Side-chain replacements in an antibody Fv against 14 kDa phosphohistidine phosphatase

The starting design is an antibody Fv modelled with both chains resting on its target, the 14 kDa phosphohistidine phosphatase. Every structure and outcome here is computed, and none is measured.

Target: MAEADLAQIPDVDIDPDGVFKYVLIRVHSARDSNPDGQDCPSKEIVRGYKWAEYHADIYDKVSEEIQKKGFDCECLGGGRISHQSQEKKIHVYGYSMGFGRAQHSVSTEKIKAHYPNYEVTWADDGY

Starting design: VH: QVQLVQSGAEVKKPGASVKVSCKASGYDLTLYNINWMRQAPGQGLEWMGWINPYNRFAKYADKFQGRVTFTLDTSISTAYMELSRLRSDDTAVYYCARLVGWGMRRAYWGQGTLVTVSS VL: DVVMTQSPLSLPVTLGQPASISCRSSQSAKRSRTRTFLHWYLQKPGQSPQLLIYKVSNRSSGVPDRFSGSGSGTDFTLKISRVEAEDVGVYYCMQANPFTATFGQGTKLEIK

Predicted structure:
């Protein structure tokens, strides 16, 4: 039941082209099923958008949407995504000044699953 | 059942450092930020900052920037707060906590650690 | 540089009577770049603080319904409809966003 609830939240939602900020978010499935804060099913999600001036802008909007559905979340850091849709290339790099660096290897595995015909790479350099 | 258990009371001289431990049980330490607070005798609560155990990123309140360090040992589910260059006005009870965050309905606090700084 | 100001700082109350505690922020939660929320904690004598109210008006698990929170912007209120002996302690408001938190000075509630 809790894992089926998590399925309503897409693993990856990123803009189709450009260089933009992204955040890695952990989503917890507990809608009062774990009132004592015990572990519950969770997953990581990737969100990146051109409209965001700061990583906090993305997290603020996405966390509000997720919480309205009855889930909890935490920001696990951020970075940038370079999305070149015509070349089928995505590169994940950088960090967030406010949230720290996301584990880009985790983000990349999520993106690969969503974009299976893309070359998806990552690095800990840049910002 | 979630618990945060802190190390015992300490007595320090001015200029020394102190390191307080906070052992988490009943949940995976990496899932939630650990916040640190202190409370001087007869005074209110003061937020010192947090550490994100997932990426080890720490945020410090401006007042403590440069004197406090938060660290983790996830293999033993333990968070640490180290405060350096102690002064007498650092005498306080120090708390670790999982504070209420986005969507969480409960907060969990350690029992507190008294640190006394005197000459 | 957020300052949270509580009023009163000392609140003697007769058992069974209502109590009200005010918390004012130097900066509006509505004007924050990130979503900012106001919470209330109770620290009973000799204990660690415990959460009473989160996000302005939501009672934490196990908190009696005689406790209620309200407010917006810079002004927030905690109300106790009928004070009981177990309500003795120090009440703190806390304003927080994903980056920082700030506590008020505390309001000591005592039974007359």
């Amino acid at each position: 039941m809790a894992e089926a609830d998590l399925a309503q939240i897409p693993d990856v939602d990123i803009d189709p082209d450009g260089v933009f900020k992204y955040v890695l978010i952990r989503v917890h499935s507990a809608r009062d099923s774990n009132p004592d804060g015990q572990d519950c099913p969770s997953k990581e999600i990737v969100r990146g958008y051109k409209w965001a001036e700061y990583h906090a802008d993305i997290y603020d909007k996405v966390s509000e949407e997720i919480q309205k559905k009855g889930f909890d979340c935490e920001c696990l850091g951020g970075g940038r995504i370079s999305h070149q849709s015509q070349e089928k290339k995505i590169h994940v790099y950088g960090y967030s000044m406010g949230f720290g660096r996301a584990q880009h290897s985790v983000s990349t595995e999520k993106i690969k699953a969503h974009y299976p015909n893309y070359e998806v790479t990552w690095a800990d350099d840049g910002y | 059942q979630v618990q945060l258990v802190q190390s015992g009371a300490e007595v320090k001289k001015p200029g020394a450092s102190v390191k307080v431990s906070c052992k988490a049980s009943g949940y995976d330490l990496t899932l939630y930020n650990i916040n640190w607070m202190r409370q001087a005798p007869g005074q209110g609560l003061e937020w010192m900052g947090w550490i994100n155990p997932y990426n080890r990123f720490a945020k410090y309140a401006d007042k403590f920037q440069g004197r406090v360090t938060f660290t983790l040992d996830t293999s033993i589910s333990t968070a640490y707060m180290e405060l350096s260059r102690l002064r007498s006005d650092d005498t306080a009870v120090y708390y670790c906590a999982r504070l209420v965050g986005w969507g969480m309905r409960r907060a969990y606090w350690g029992q507190g650690t008294l640190v006394t700084v005197s000459s | 540089d957020v300052v949270m100001t509580q009023s009163p700082l000392s609140l003697p109350v007769t058992l069974g009577q209502p109590a009200s505690i005010s918390c004012r922020s130097s900066q509006s939660a509505k004007r924050s770049r990130t979503r900012t929320f106001l919470h209330w904690y109770l620290q009973k004598p000799g204990q660690s603080p415990q959460l009473l109210i989160y996000k302005v008006s939501n009672r934490s698990s196990g908190v009696p319904d005689r406790f209620s929170g309200s407010g917006s912007g810079t002004d927030f209120t905690l109300k106790i409809s009928r004070v009981e002996a177990e309500d003795v302690g120090v009440y703190y408001c806390m304003q927080a966003n994903p980056f920082t938190a700030t506590f008020g000075q505390g309001t000591k509630l005592e039974i007359k």

Binder residues carry the prefix H: (heavy) or L: (light), and target residues carry none. Numbering is sequential along each chain, without an antibody scheme.

CDR-H1 lies against target Arg26 and His28, while CDR-H2 covers Cys75, Leu76 and the loop around Phe99. CDR-H3 reaches Tyr59 and the acidic loop bearing Asp32 and Asp36. CDR-L1 follows the helix from Ala56 to Gln67, and CDR-L3 sits between that helix and Phe99. Each mutant is compared with the template, the best design up to that point.

1. H:Trp102Val puts a small branched side chain in CDR-H3, replacing an indole that rests on Tyr59. It likely makes the Fv a far tighter binder than the starting design, and this mutant becomes the template. The backbones of H:Val102 and H:Gly103 now hydrogen-bond to Gln67, H:Met104 meets Glu74, and H:Tyr32 bonds to His28. The smaller residue probably lets the loop's main chain approach the target.

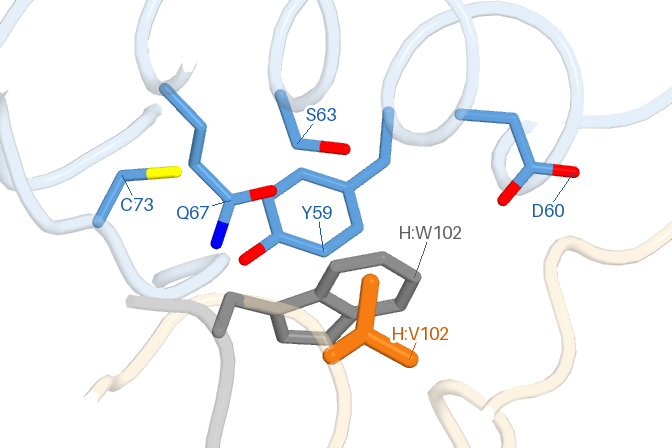
H:Trp102Val, with the old side chain gray, the new one orange, and target residues including Tyr59 and Gln67 blue. Dashes in these pictures mark polar contacts in a single prediction; the text goes by what most predictions agree on, which may be fewer bonds.

2. H:Phe57Tyr adds a hydroxyl to the CDR-H2 ring lying over Gly98, Phe99 and Gly100. In short, binding is likely much worse. The ring keeps those neighbours and bonds to the Met97 backbone, but hydrogen bonds from H:Asn33 to Glu74 and H:Arg105 to Ala30 disappear. Accommodating a hydroxyl at the ring's tip may displace the heavy chain elsewhere.

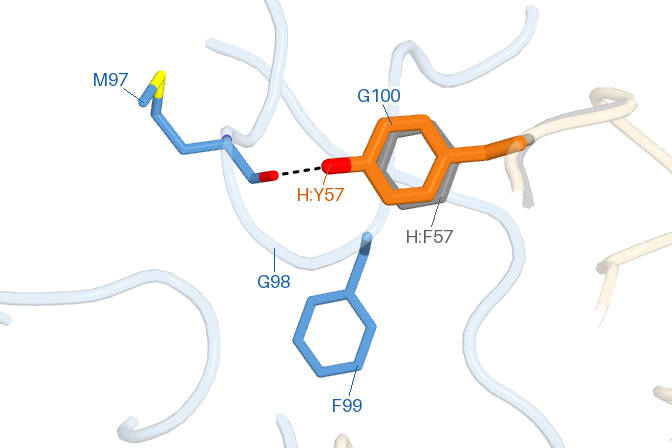
H:Phe57Tyr beside target residues Met97 to Gly100.

3. L:Ser61Glu places an acid at a CDR-L2 position with no lasting target contact. It leaves the Fv a much weaker predicted binder. The glutamate only grazes Pro35, and although H:Val2 gains contact with Asp36 and Gly37, L:Arg33 loses its salt bridge to Asp57 and H:Met104 leaves Glu74. Negative charge near an acidic loop may unsettle the fit.

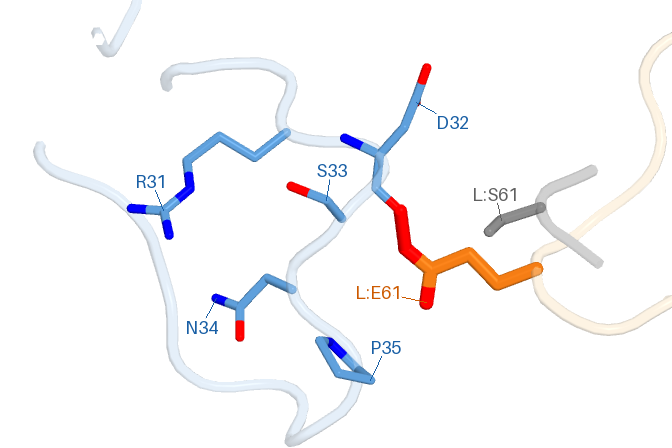
L:Ser61Glu with target residues Arg31 to Pro35.

4. L:Thr34Lys lengthens a CDR-L1 residue that lightly brushes Ala56 and Asp60. So edited, the Fv is expected to bind much less strongly. Lysine lies against Asp60 without forming a salt bridge, and heavy-chain hydrogen bonds to His28, Glu74 and Gln67 are lost. Despite its complementary charge, it may be too long for this site.

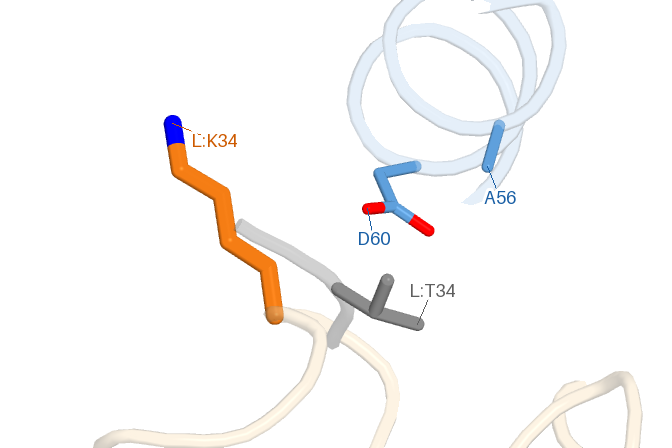
L:Thr34Lys next to target Ala56 and Asp60.

5. L:Arg35Thr shortens a CDR-L1 residue that stretches along Asp60 and Glu64, hydrogen-bonds to Ser63 and Gln67, and holds Asp60 through its backbone. Relative to the template, this likely makes a far looser binder. Threonine bonds only to Asp60, and H:Val102 also loses its bond to Gln67. Arginine's reach along the helix, and probably its charge, appear to matter.

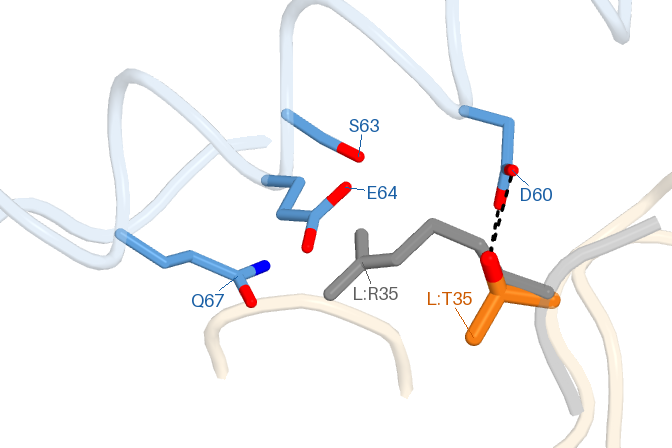
L:Arg35Thr facing target Asp60, Ser63, Glu64 and Gln67.

6. H:Tyr54Arg replaces a CDR-H2 ring nestled among Leu24, Arg26, Leu76 and Gln103. The predicted result is much worse binding. Arginine forms a salt bridge with Glu44 but brings its positive charge close to Arg26, while H:Asn52 and H:Asn55 lose bonds to the Cys75 and Leu76 backbones. Repulsion and lost aromatic packing presumably outweigh the new ion pair.

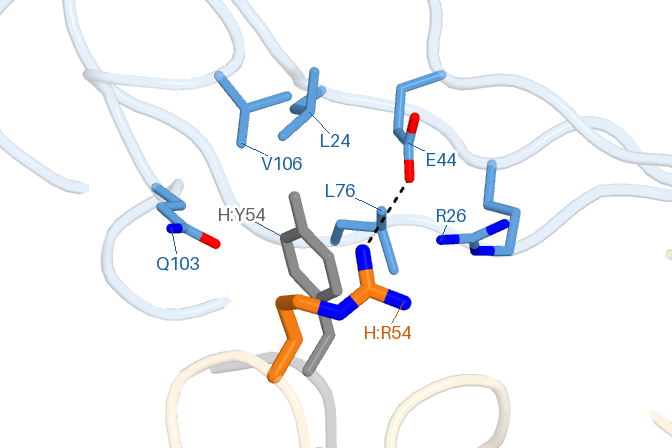
H:Tyr54Arg among target Leu24, Arg26, Glu44, Leu76 and Gln103.

7. H:Arg106Leu removes a CDR-H3 charge from a residue that bonds to the Asp32 backbone and leans on Asp32 and Pro35. It leaves the Fv a stronger predicted binder, and H:Trp102Val/H:Arg106Leu becomes the template. Leucine makes no persistent contact, but the interface rearranges. H:Tyr32 moves from His28 to Glu74, the H:Leu31 backbone bonds to Arg26, and H:Gly101 replaces H:Asn33 as a backbone partner of Glu74. Releasing Asp32 may let the heavy chain settle against the target's strands.

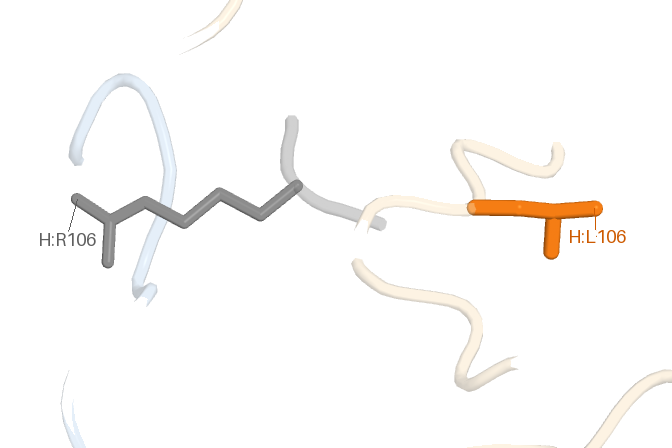
H:Arg106Leu, with the previous binder superimposed on the new pose.

8. H:Tyr108Ile replaces a CDR-H3 tyrosine that hydrogen-bonds to the Asn34 backbone. With this replacement, the Fv is expected to bind about as strongly, so the template stands. Isoleucine has no stable partner, and the main-chain bond between H:Val102 and Cys73 also goes. The bond to Asn34 seems to contribute little, perhaps because water can substitute.

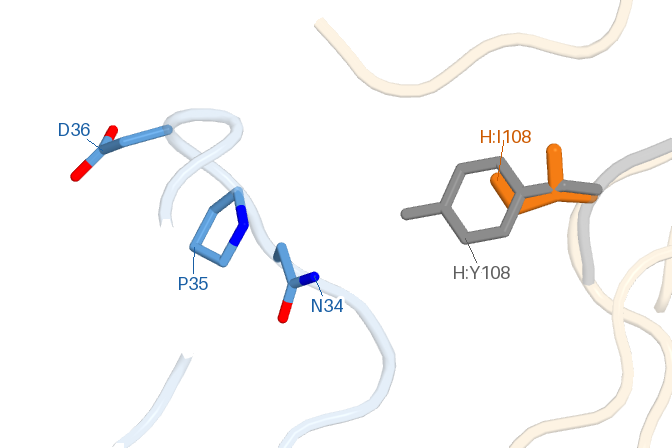
H:Tyr108Ile near target Asn34, Pro35 and Asp36.

9. H:Asn52Trp enlarges a CDR-H2 residue that hydrogen-bonds to the Cys75 backbone. This likely makes the Fv a looser binder than the template. Tryptophan keeps that bond and adds contact with Glu74 and Leu76, so the contacts alone do not explain the loss. A bulky indole may fit this strand less comfortably than a small amide.

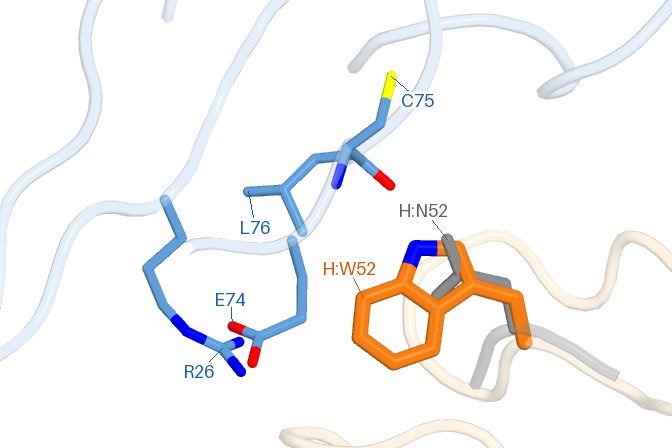
H:Asn52Trp beside target Arg26, Glu74, Cys75 and Leu76.

10. L:Tyr54Asn removes a framework ring that has no regular contact with the target. In short, binding is likely unchanged, and the template is kept. Asparagine also stays clear of the target, and the loss of contact between L:Thr34 and Ala56 appears to cost little.

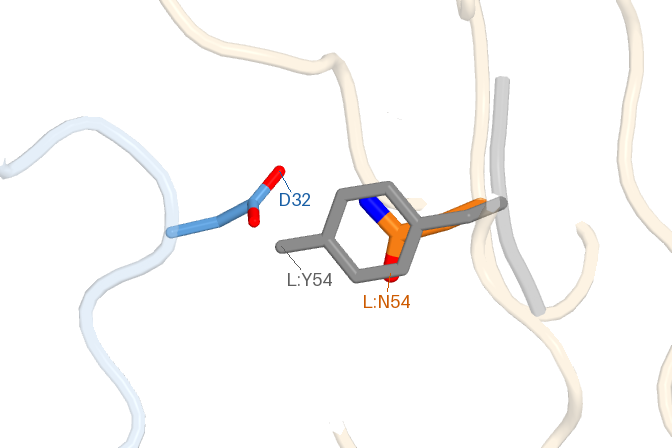
L:Tyr54Asn with target Asp32.

11. L:Ser61Ile puts a branched hydrophobic residue in place of the CDR-L2 serine, which still lacks a target partner. It leaves an about equally good predicted binder and is not carried forward. Isoleucine likewise finds no partner. This suggests that glutamate's penalty came from charge more than size, although the template has since changed.

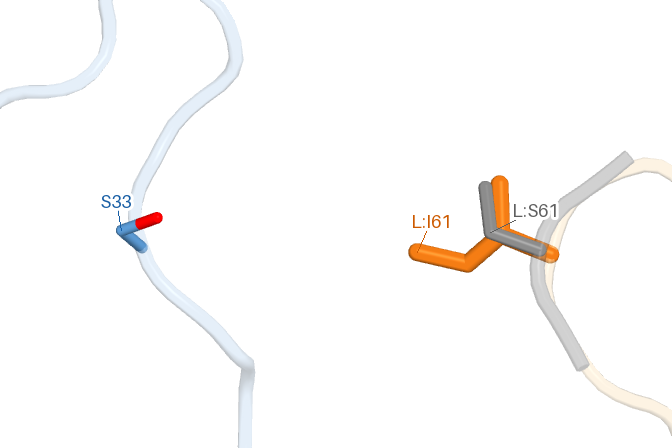
L:Ser61Ile with target Ser33.

12. L:Arg35Thr is now made in the current template, where the arginine forms a salt bridge with Asp60 besides contacting Ser63, Glu64 and Gln67. Edited this way, the Fv is predicted to bind far less strongly. Threonine again bonds only to Asp60. With no losses elsewhere this time, the arginine's own interactions are the likely explanation.

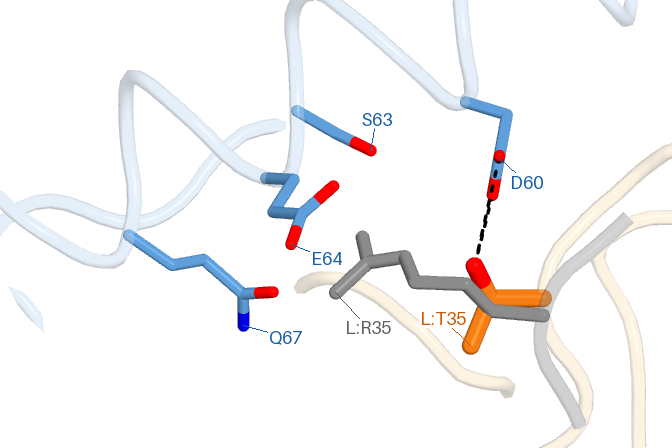
L:Arg35Thr alongside target Asp60, Ser63, Glu64 and Gln67.

13. H:Tyr32Phe takes the hydroxyl from a CDR-H1 ring resting on Glu74. It likely makes binding neither tighter nor looser, and the template remains. Phenylalanine rests on Glu74 too, and H:Tyr54 picks up contact with Leu24. The ring alone seems sufficient here.

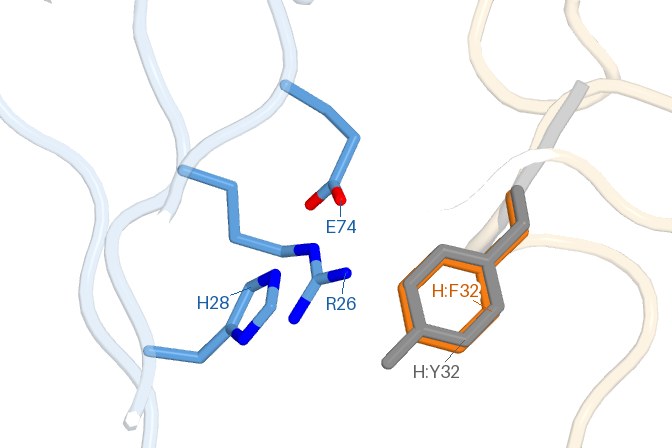
H:Tyr32Phe near target Arg26, His28 and Glu74.

14. L:Ser61Leu gives the noncontacting CDR-L2 position another aliphatic side chain. The prediction is essentially no change, so serine stays. Leucine does not engage the target, while H:Tyr54 loses its hydrogen bond to Gln103 and L:Thr34 parts from Ala56. As with isoleucine, uncharged bulk appears to be tolerated.

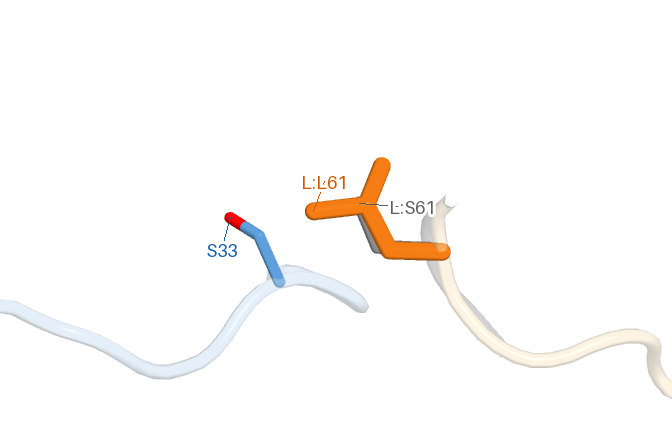
L:Ser61Leu with target Ser33.

15. H:Phe57Trp widens the ring covering Gly98, Phe99 and Gly100. It leaves the Fv a comparable binder by prediction and is not adopted. The indole spreads over Tyr95, Met97, Phe99 and Gly100 and bonds to the Met97 and Gly98 backbones, yet these additions bring no clear gain. Since a larger ring fits, tyrosine's penalty in the earlier template may reflect the placement of its hydroxyl.

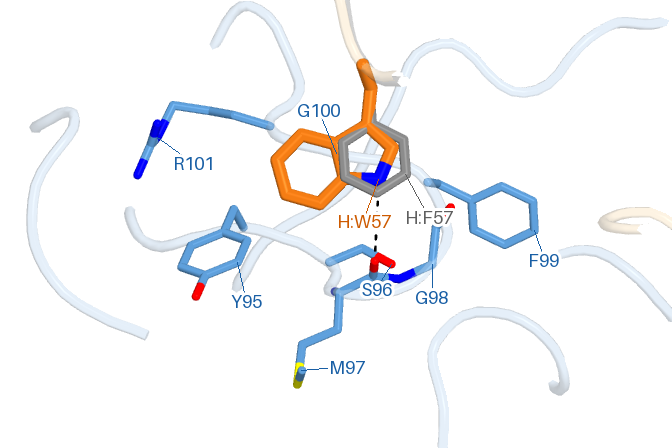
H:Phe57Trp against target residues Tyr95 to Arg101.

16. H:Asp28Lys reverses the charge of a CDR-H1 residue that just skims Asp39. With this replacement, the Fv is expected to bind about as strongly, and the template is retained. Lysine forms no lasting contact, so the position is probably too peripheral for its charge to matter.

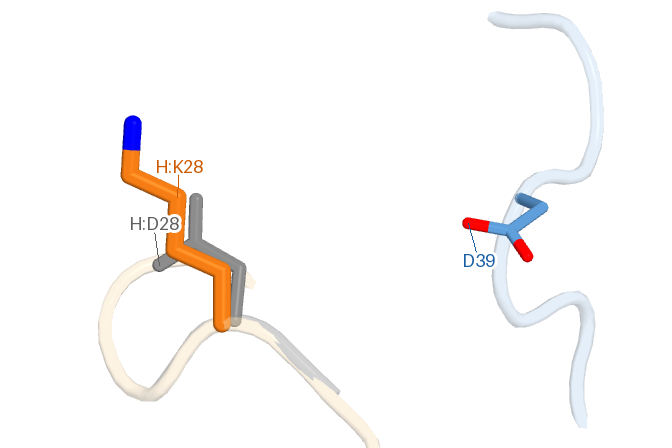
H:Asp28Lys near target Asp39.

The best design of the series is H:Trp102Val/H:Arg106Leu. It has a confidently modelled interface and is predicted to bind far better than the starting design.

Final design: VH: QVQLVQSGAEVKKPGASVKVSCKASGYDLTLYNINWMRQAPGQGLEWMGWINPYNRFAKYADKFQGRVTFTLDTSISTAYMELSRLRSDDTAVYYCARLVGVGMRLAYWGQGTLVTVSS VL: DVVMTQSPLSLPVTLGQPASISCRSSQSAKRSRTRTFLHWYLQKPGQSPQLLIYKVSNRSSGVPDRFSGSGSGTDFTLKISRVEAEDVGVYYCMQANPFTATFGQGTKLEIK

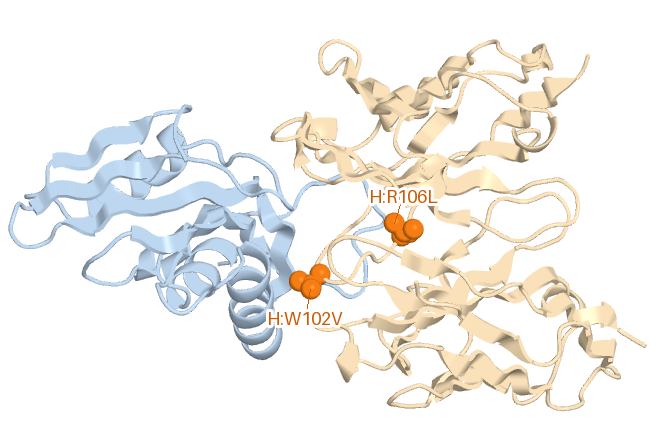
The final complex, with the target pale blue, the binder pale orange, and the side chains from H:Trp102Val/H:Arg106Leu as orange spheres.

Against this target, the predictions favour long, positively charged side chains along the acidic helix. L:Arg35 spans Asp60 to Gln67, while L:Arg33, which is not varied here, pairs with Glu53 and Asp57. Between them, position L:34 is better served by threonine than by lysine. On the strands, they favour an aromatic ring at H:54 against Leu76 and a small amide at H:52 for the Cys75 backbone. The loop around Phe99 accepts phenylalanine or tryptophan at H:57, with further contacts from H:Asn55, L:Pro98 and L:Phe99. In CDR-H3, they favour compact valine at H:102, whose backbone reaches Asp72 and Cys73, and leucine over arginine at H:106.

The predictions argue against shortening L:Arg35, placing positive charge beside Arg26, adding a hydroxyl to H:Phe57, putting an acid at L:61, or using tryptophan at H:52 or H:102. Overall, they favour side chains that let the binder's loops sit close to the target, and an added contact helps little if it disturbs that fit.